Substitutions in a minibinder against a DUF2267 protein

The starting design is a 63-residue minibinder that lays two helices against its target, a DUF2267 domain-containing protein from Rubrobacteraceae.

Target sequence: MQYEEFIDRVQQRAGLDSFSEAEETTQAVLTTLGEYLVGGEGLDLASQLPQGLAEHLRREPPDRPMIYSFPDFLQEIGEREGVNTDEASAHAHAVVSVLQEAVSEGEMDDVRRQFPSEFDPLFD

Starting design: MTEEEKKEARKLLVNIADHIEALTGYLRHRVKKGAPGEDLLEVAEYIRWLQEYFIEVAEELAQ

Computed backbone of the complex, before any changes:
């Protein structure tokens, strides 16, 4: 899936007014998701995405473990976008739903395994 | 520590424990699939950081 198509699908599913807003939403969600991924999983996921998306997942490990409750994860996304947590929840679900269409099922299974079951709504 | 601070610390301990559990299962899965040693070490070190953080928070509750 190419960059523009990914962003177009995010825009449609999140109900966003512009392509630019969908780019910002996608960046916020993928950056926050990438902070959780360890053991080369962020690089593996990035390898299946176009460069404009992959760069958000190719980050150095944080100095400290990133521990979010699911509400804190959504709040971080909302802070990055400048939206409330309810909007961030809808945006995160939209981006992850497009991501699951863009990458292999095996890769998404590996990503999902890194998260506590509290995060299941993100992948449903 | 206030009662509110203790409540938040206990929530944080549960979150850390839940992440350790998920990552331990993920690590077992990656071993079975033949993941490279450097990936396994990274996951194992992340679990160790989580345990160290758990101890740090638990020490605050013990005071």
């Amino acid at each position: 899936m190419q960059y523009e198509e990914f962003i177009d699908r995010v825009q449609q599913r999140a109900g966003l007014d512009s392509f630019s807003e969908a780019e910002e939403t996608t960046q916020a969600v993928l950056t926050t998701l990438g902070e959780y991924l360890v053991g080369g999983e962020g690089l593996d996921l990035a390898s299946q995405l176009p460069q404009g998306l992959a760069e958000h997942l190719r980050r150095e490990p944080p100095d400290r473990p990133m521990i979010y409750s699911f509400p804190d994860f959504l709040q971080e996304i909302g802070e990055r976008e400048g939206v409330n947590t309810d909007e961030a929840s809808a945006h995160a679900h939209a981006v992850v739903s497009v991501l699951q269409e863009a990458v292999s099922e095996g890769e998404m299974d590996d990503v999902r395994r890194q998260f506590p079951s509290e995060f299941d709504p993100l992948f449903d | 520590m206030t009662e509110e601070e203790k409540k938040e610390a206990r929530k944080l301990l549960v979150n850390i424990a839940d992440h350790i559990e998920a990552l331990t299962g993920y690590l077992r899965h990656r071993v079975k699939k033949g993941a490279p040693g450097e990936d396994l070490l990274e996951v194992a070190e992340y679990i160790r950081w989580l345990q160290e953080y758990f101890i740090e928070v638990a020490e605050e509750l013990a005071q």

The binder's first helix runs along target residues D110 and R113 through P116, also reaching Y36, E41 and I67. Its second helix rests on two target loops, one carrying V38 and G39, the other R64 through I67. All structures and binding outcomes here are computed, and none is measured. Each variant is made from the best design so far, called the parent sequence.

Is the H29Q variant predicted to hold the target more tightly? Seemingly not; its grip stays similar. On the first helix, H29 hydrogen-bonds to target D110 and leans on target R113. Glutamine keeps only the R113 contact, but binder K33 gains a salt bridge to D110, which may compensate. The parent keeps H29.

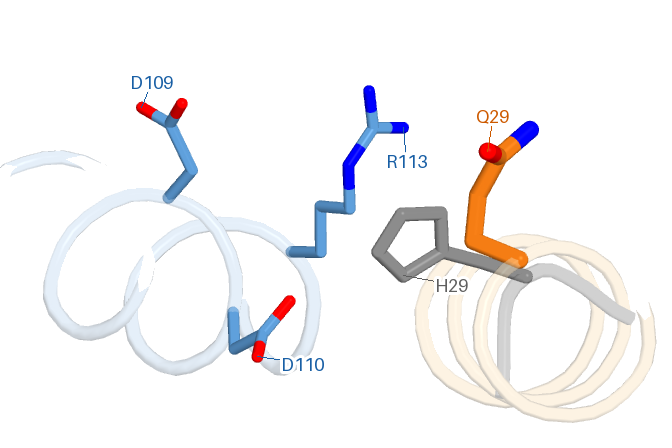
H29Q near target D110 and R113, with the old side chain gray, the new one orange and target residues blue. Each close-up shows one of several predicted models, with close polar atoms joined by dashes; the description keeps to bonds found in a majority of the models.

Does the A22Y variant show enhanced predicted affinity over the parent sequence? No, diminished. This first-helix alanine sits against target F115 and P116. Tyrosine keeps both contacts and adds a hydrogen bond to the target's S117 backbone, but binder Y26 loses its packing against target D110. The larger ring may nudge the helix out of place, and A22 stays.

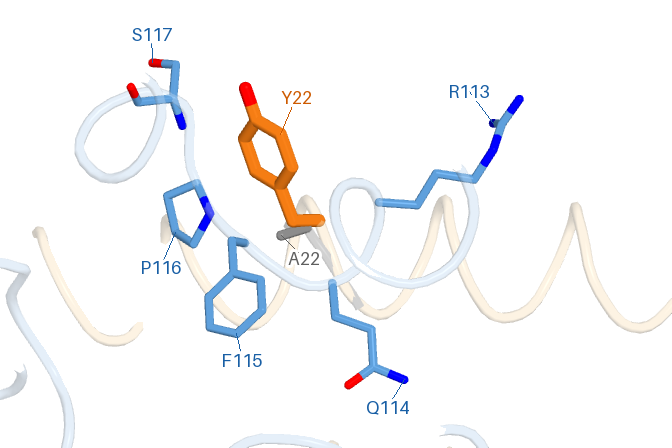
A22Y beside target F115, P116 and S117.

Is modelled binding worse or better with H19D? Far worse. H19, on the first helix, lies against target Y36 and P116. The aspartate variant cannot be placed reliably, so its contacts are unknown, though a short, negative side chain plausibly suits these ring surfaces poorly. It is dropped.

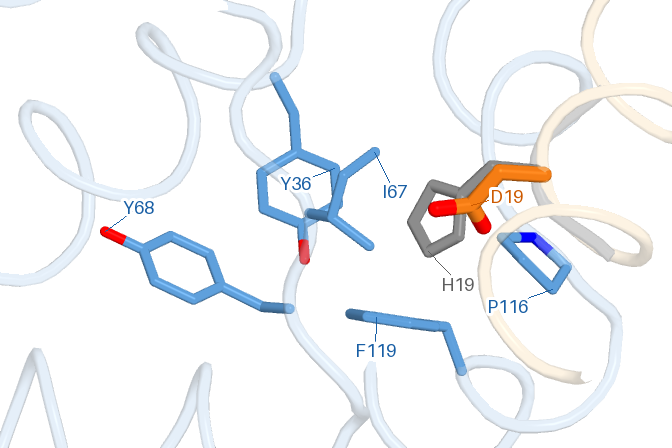
H19D laid onto the earlier design's pose, near target Y36, I67 and P116.

Is H19R harmful or helpful to predicted binding? Helpful, apparently. Arginine gives up histidine's contact with target P116 but still packs against target Y36, and it hydrogen-bonds to that tyrosine's side chain and to the target backbone at Y36 and M66. Its length and multiple donors probably let it reach oxygens that histidine cannot. Binder L23 also gains contact with target V38, while binder E42 loses it. This variant becomes the parent sequence.

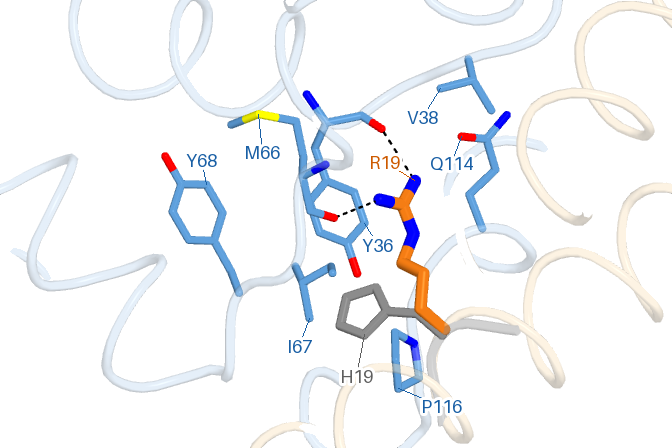
H19R among target Y36, V38, M66 and P116.

Would you agree that Y46N makes a better binder than the parent? The prediction disagrees; it's about equal. On the second helix, Y46 covers target V38 and P65 and hydrogen-bonds to the target's M66 backbone. Asparagine keeps the packing without that bond, and binder R19 loses its bond to the side chain of target Y36. Neither bond appears essential here, but Y46 is retained.

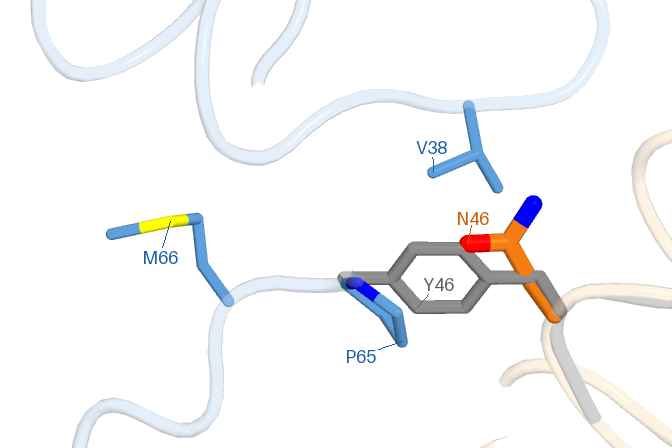
Y46N against target V38, P65 and M66.

Is the L23F variant expected to be a stronger or weaker binder than the parent? Weaker. From the first helix, leucine touches target V38 and Q114, whereas phenylalanine touches V38 and P65. Binder R19 and Y46 each lose a hydrogen bond, and binder D18 ends up near the like charge of target E118. The ring seems to disturb its neighbours, so leucine stays.

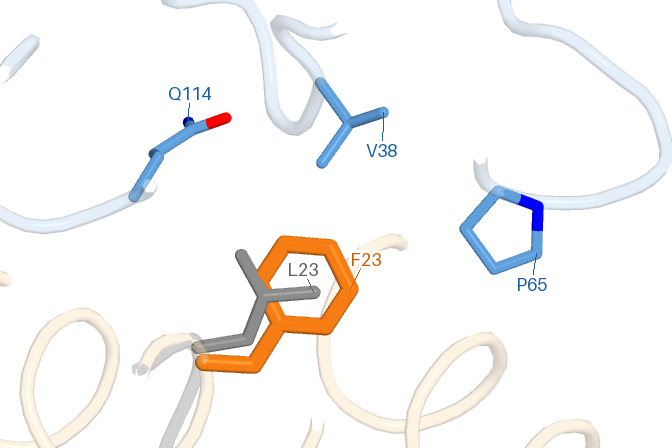
L23F near target V38, P65 and Q114.

Does the A22D/Y46V variant hold on more tightly in the model? Seemingly not; its grip loosens greatly. Aspartate keeps target P116 but loses F115, while valine keeps target V38 but loses P65 and the M66 bond. Binder I16 and L23 also lose nonpolar contacts. A charge beside nonpolar rings and a shrunken side chain over the loop could both hurt, but neither substitution is tested alone. Both are discarded.

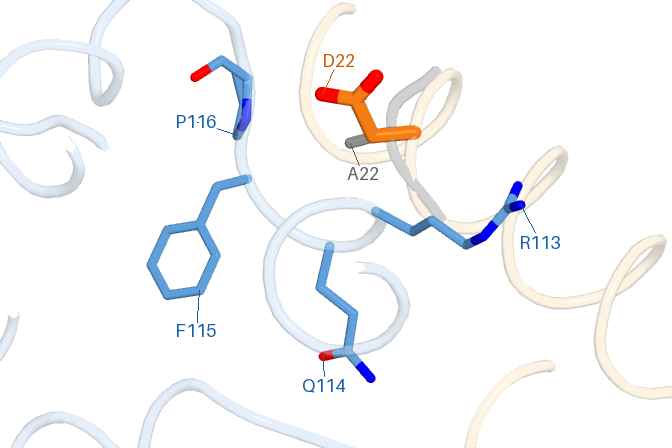
A22D beside target Q114, F115 and P116.

Is computed affinity enhanced in the Y26K variant? No, it is sharply diminished. Y26, on the first helix, hydrogen-bonds to target E41 and Q114 and packs against both, as well as target D110 and R113. Lysine might look suited to those acidic neighbours, yet no dependable bound arrangement emerges. Charge presumably cannot replace a broad ring tipped with a hydroxyl, and Y26 remains.

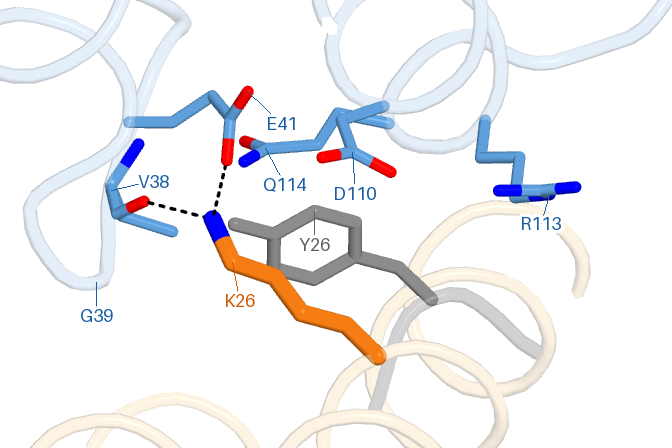
Y26K among target E41, D110, R113 and Q114.

Is predicted binding worse or better with I16M? Neither; it is essentially unchanged. Isoleucine and methionine both reach from the first helix to target I67, suggesting that either nonpolar side chain serves. Added contacts from binder L12 and N15 bring no clear benefit, and the parent keeps I16.

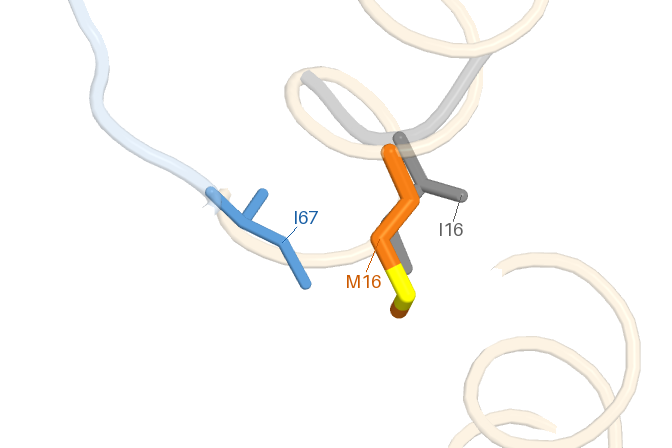
I16M against target I67.

Is R19S harmful or helpful in the model? Harmful, apparently. Serine only grazes target I67 and P116, and seems too short to make arginine's hydrogen bonds with target Y36 and M66. The contact between binder L23 and target V38, which arrived with arginine, leaves with it. R19 is kept.

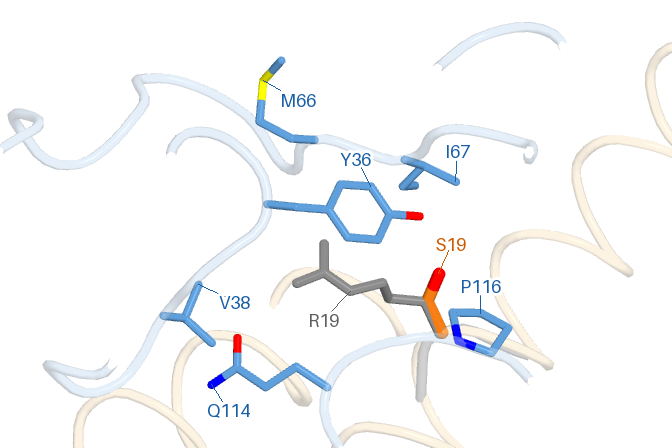
R19S near target Y36, M66, I67 and P116.

Suppose someone claims that R30K/D39N improves on the parent sequence: agree or disagree? Agree, it is predicted to bind better. On the first helix, R30 forms a salt bridge with target E41 and a hydrogen bond to the target's G39 backbone. Lysine gives up the backbone bond and bridges both E41 and D110 of the target, while binder K33 also pairs with D110. On the second helix, asparagine keeps aspartate's contact with target G39 but removes a negative charge near target D44. Both substitutions plausibly suit this acidic surface, though their shares cannot be separated. The pair is carried forward with H19R.

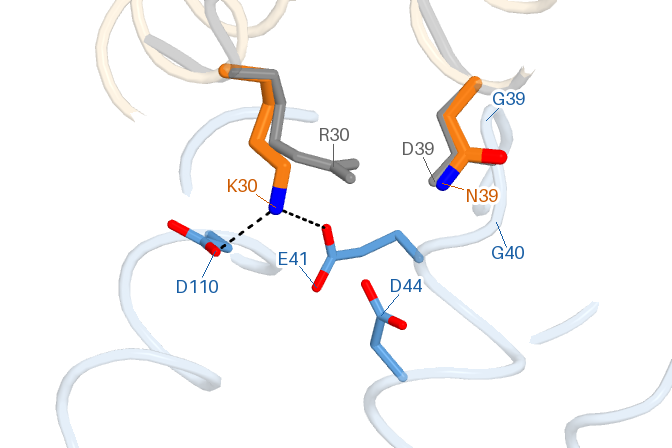
R30K/D39N near target G39, E41, D44 and D110.

Is the D18M variant a stronger or weaker binder than this new parent? Neither, it is predicted to be about on par. Both side chains rest on target P116 from the first helix, so the charge here seems to matter little. Binder R19 adds a hydrogen bond to the target's Q114 backbone without evident gain, and D18 stays.

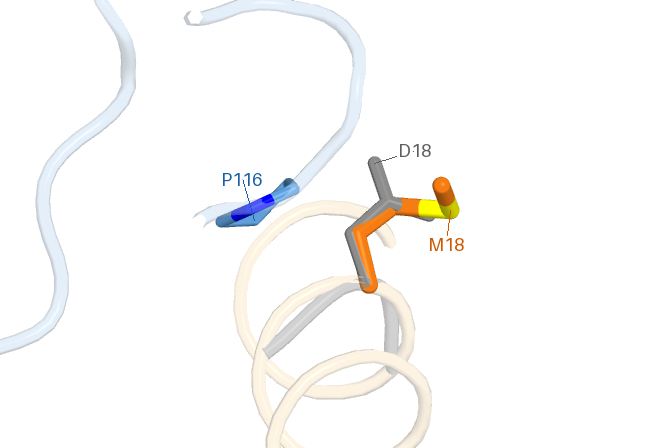
D18M beside target P116.

Is the R19I/Y26H variant expected to grip the target more tightly? Seemingly not; its hold is far looser. Isoleucine touches target I67 and P116, but its side chain cannot replace arginine's hydrogen bonds. Histidine still meets target E41 and Q114, yet bonds to neither and no longer reaches D110 or R113. Binder K30 also loses its bridge to target D110. Either substitution could account for much of the decline, and neither is kept.

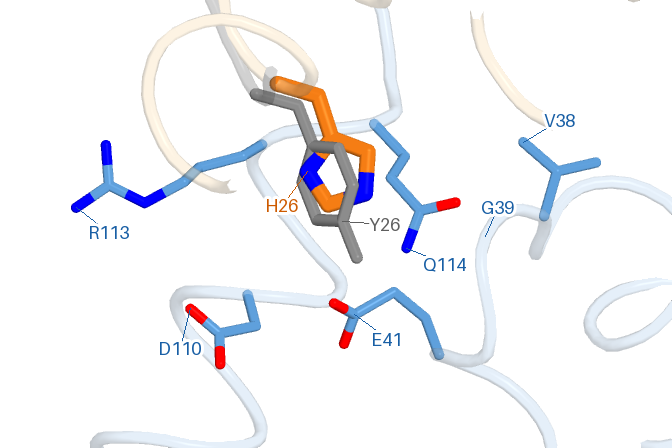
Y26H among target E41, D110, R113 and Q114.

Does the Y26T variant show enhanced affinity in the prediction? No, it is greatly diminished. Of tyrosine's contacts, threonine retains only the packing against target Q114. Binder L23 comes away from target V38 and Q114, and binder K30 from target D110. New hydrogen bonds from binder R19, H29 and K30 apparently cannot make up for the missing ring, so the parent is unchanged.

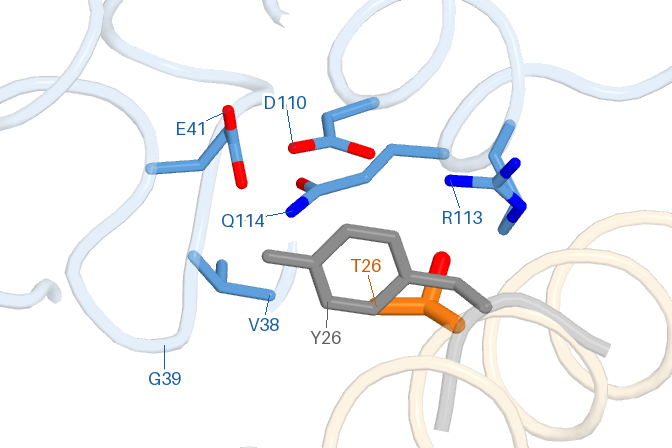
Y26T near target V38, E41, D110 and Q114.

Is computed binding worse or better with N15I? Better. On the first helix, asparagine touches target S69, and isoleucine extends that contact to target I67. Bringing two nonpolar side chains together probably explains the gain, which comes even though binder R19 loses its bond to the target's M66 backbone. N15I joins the parent sequence.

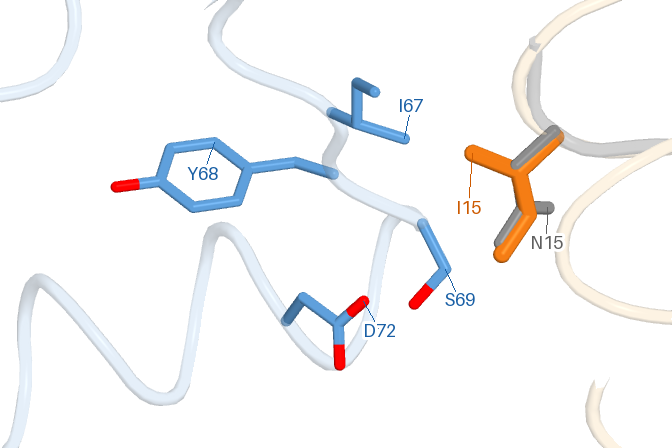
N15I against target I67, Y68 and S69.

Is R19V harmful or helpful to predicted binding? Harmful, apparently. In this parent, arginine lies against target Y36 and hydrogen-bonds to the target backbone at Y36 and Q114. Valine merely brushes target Y36 and P116, and binder L23 again loses target V38. Like serine, it probably lacks the reach, and its side chain offers no donors. Arginine stays.

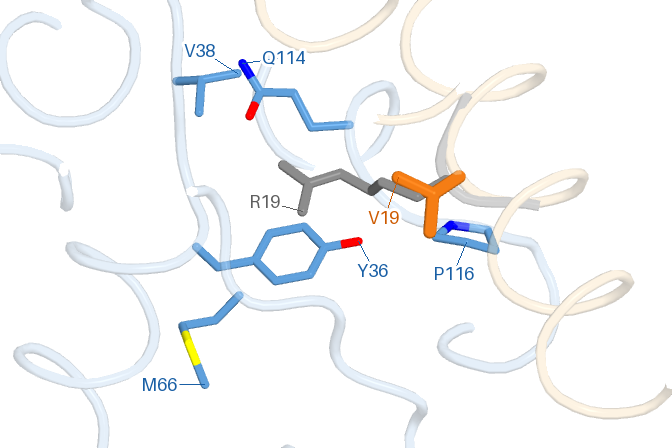
R19V near target Y36, V38, Q114 and P116.

The best design overall is N15I/H19R/R30K/D39N. It is predicted to bind far better than the starting design, and its interface is modelled with confidence.

Final design: MTEEEKKEARKLLVIIADRIEALTGYLRHKVKKGAPGENLLEVAEYIRWLQEYFIEVAEELAQ

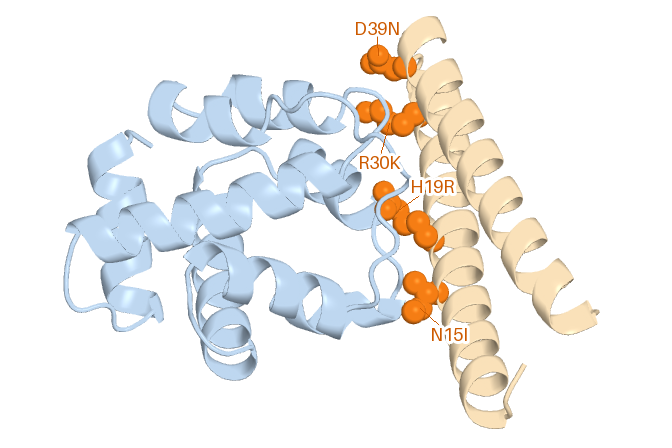
The final complex, with the target pale blue, the binder pale orange and the N15I/H19R/R30K/D39N side chains as orange spheres.

What, then, does this target want from a binder? The predictions favor two anchors on the first helix: tyrosine at 26, bonding to target E41 and Q114, and arginine at 19, reaching the target backbone around Y36. They favor nonpolar side chains at binder positions 15 and 16 against target I67, with a small alanine at 22 and leucine at 23. Facing the target's acidic E41, D44 and D110, they prefer lysine at 30 together with neutral asparagine at 39. The second helix covers the target's loops with V43, Y46, W49, L50 and Y53, though of these only Y46 is varied.

Binder positions 18, 29 and 46 each tolerate at least one alternative. The predictions argue against aromatic bulk at 22 or 23, short side chains at 19, and giving up the tyrosine at 26.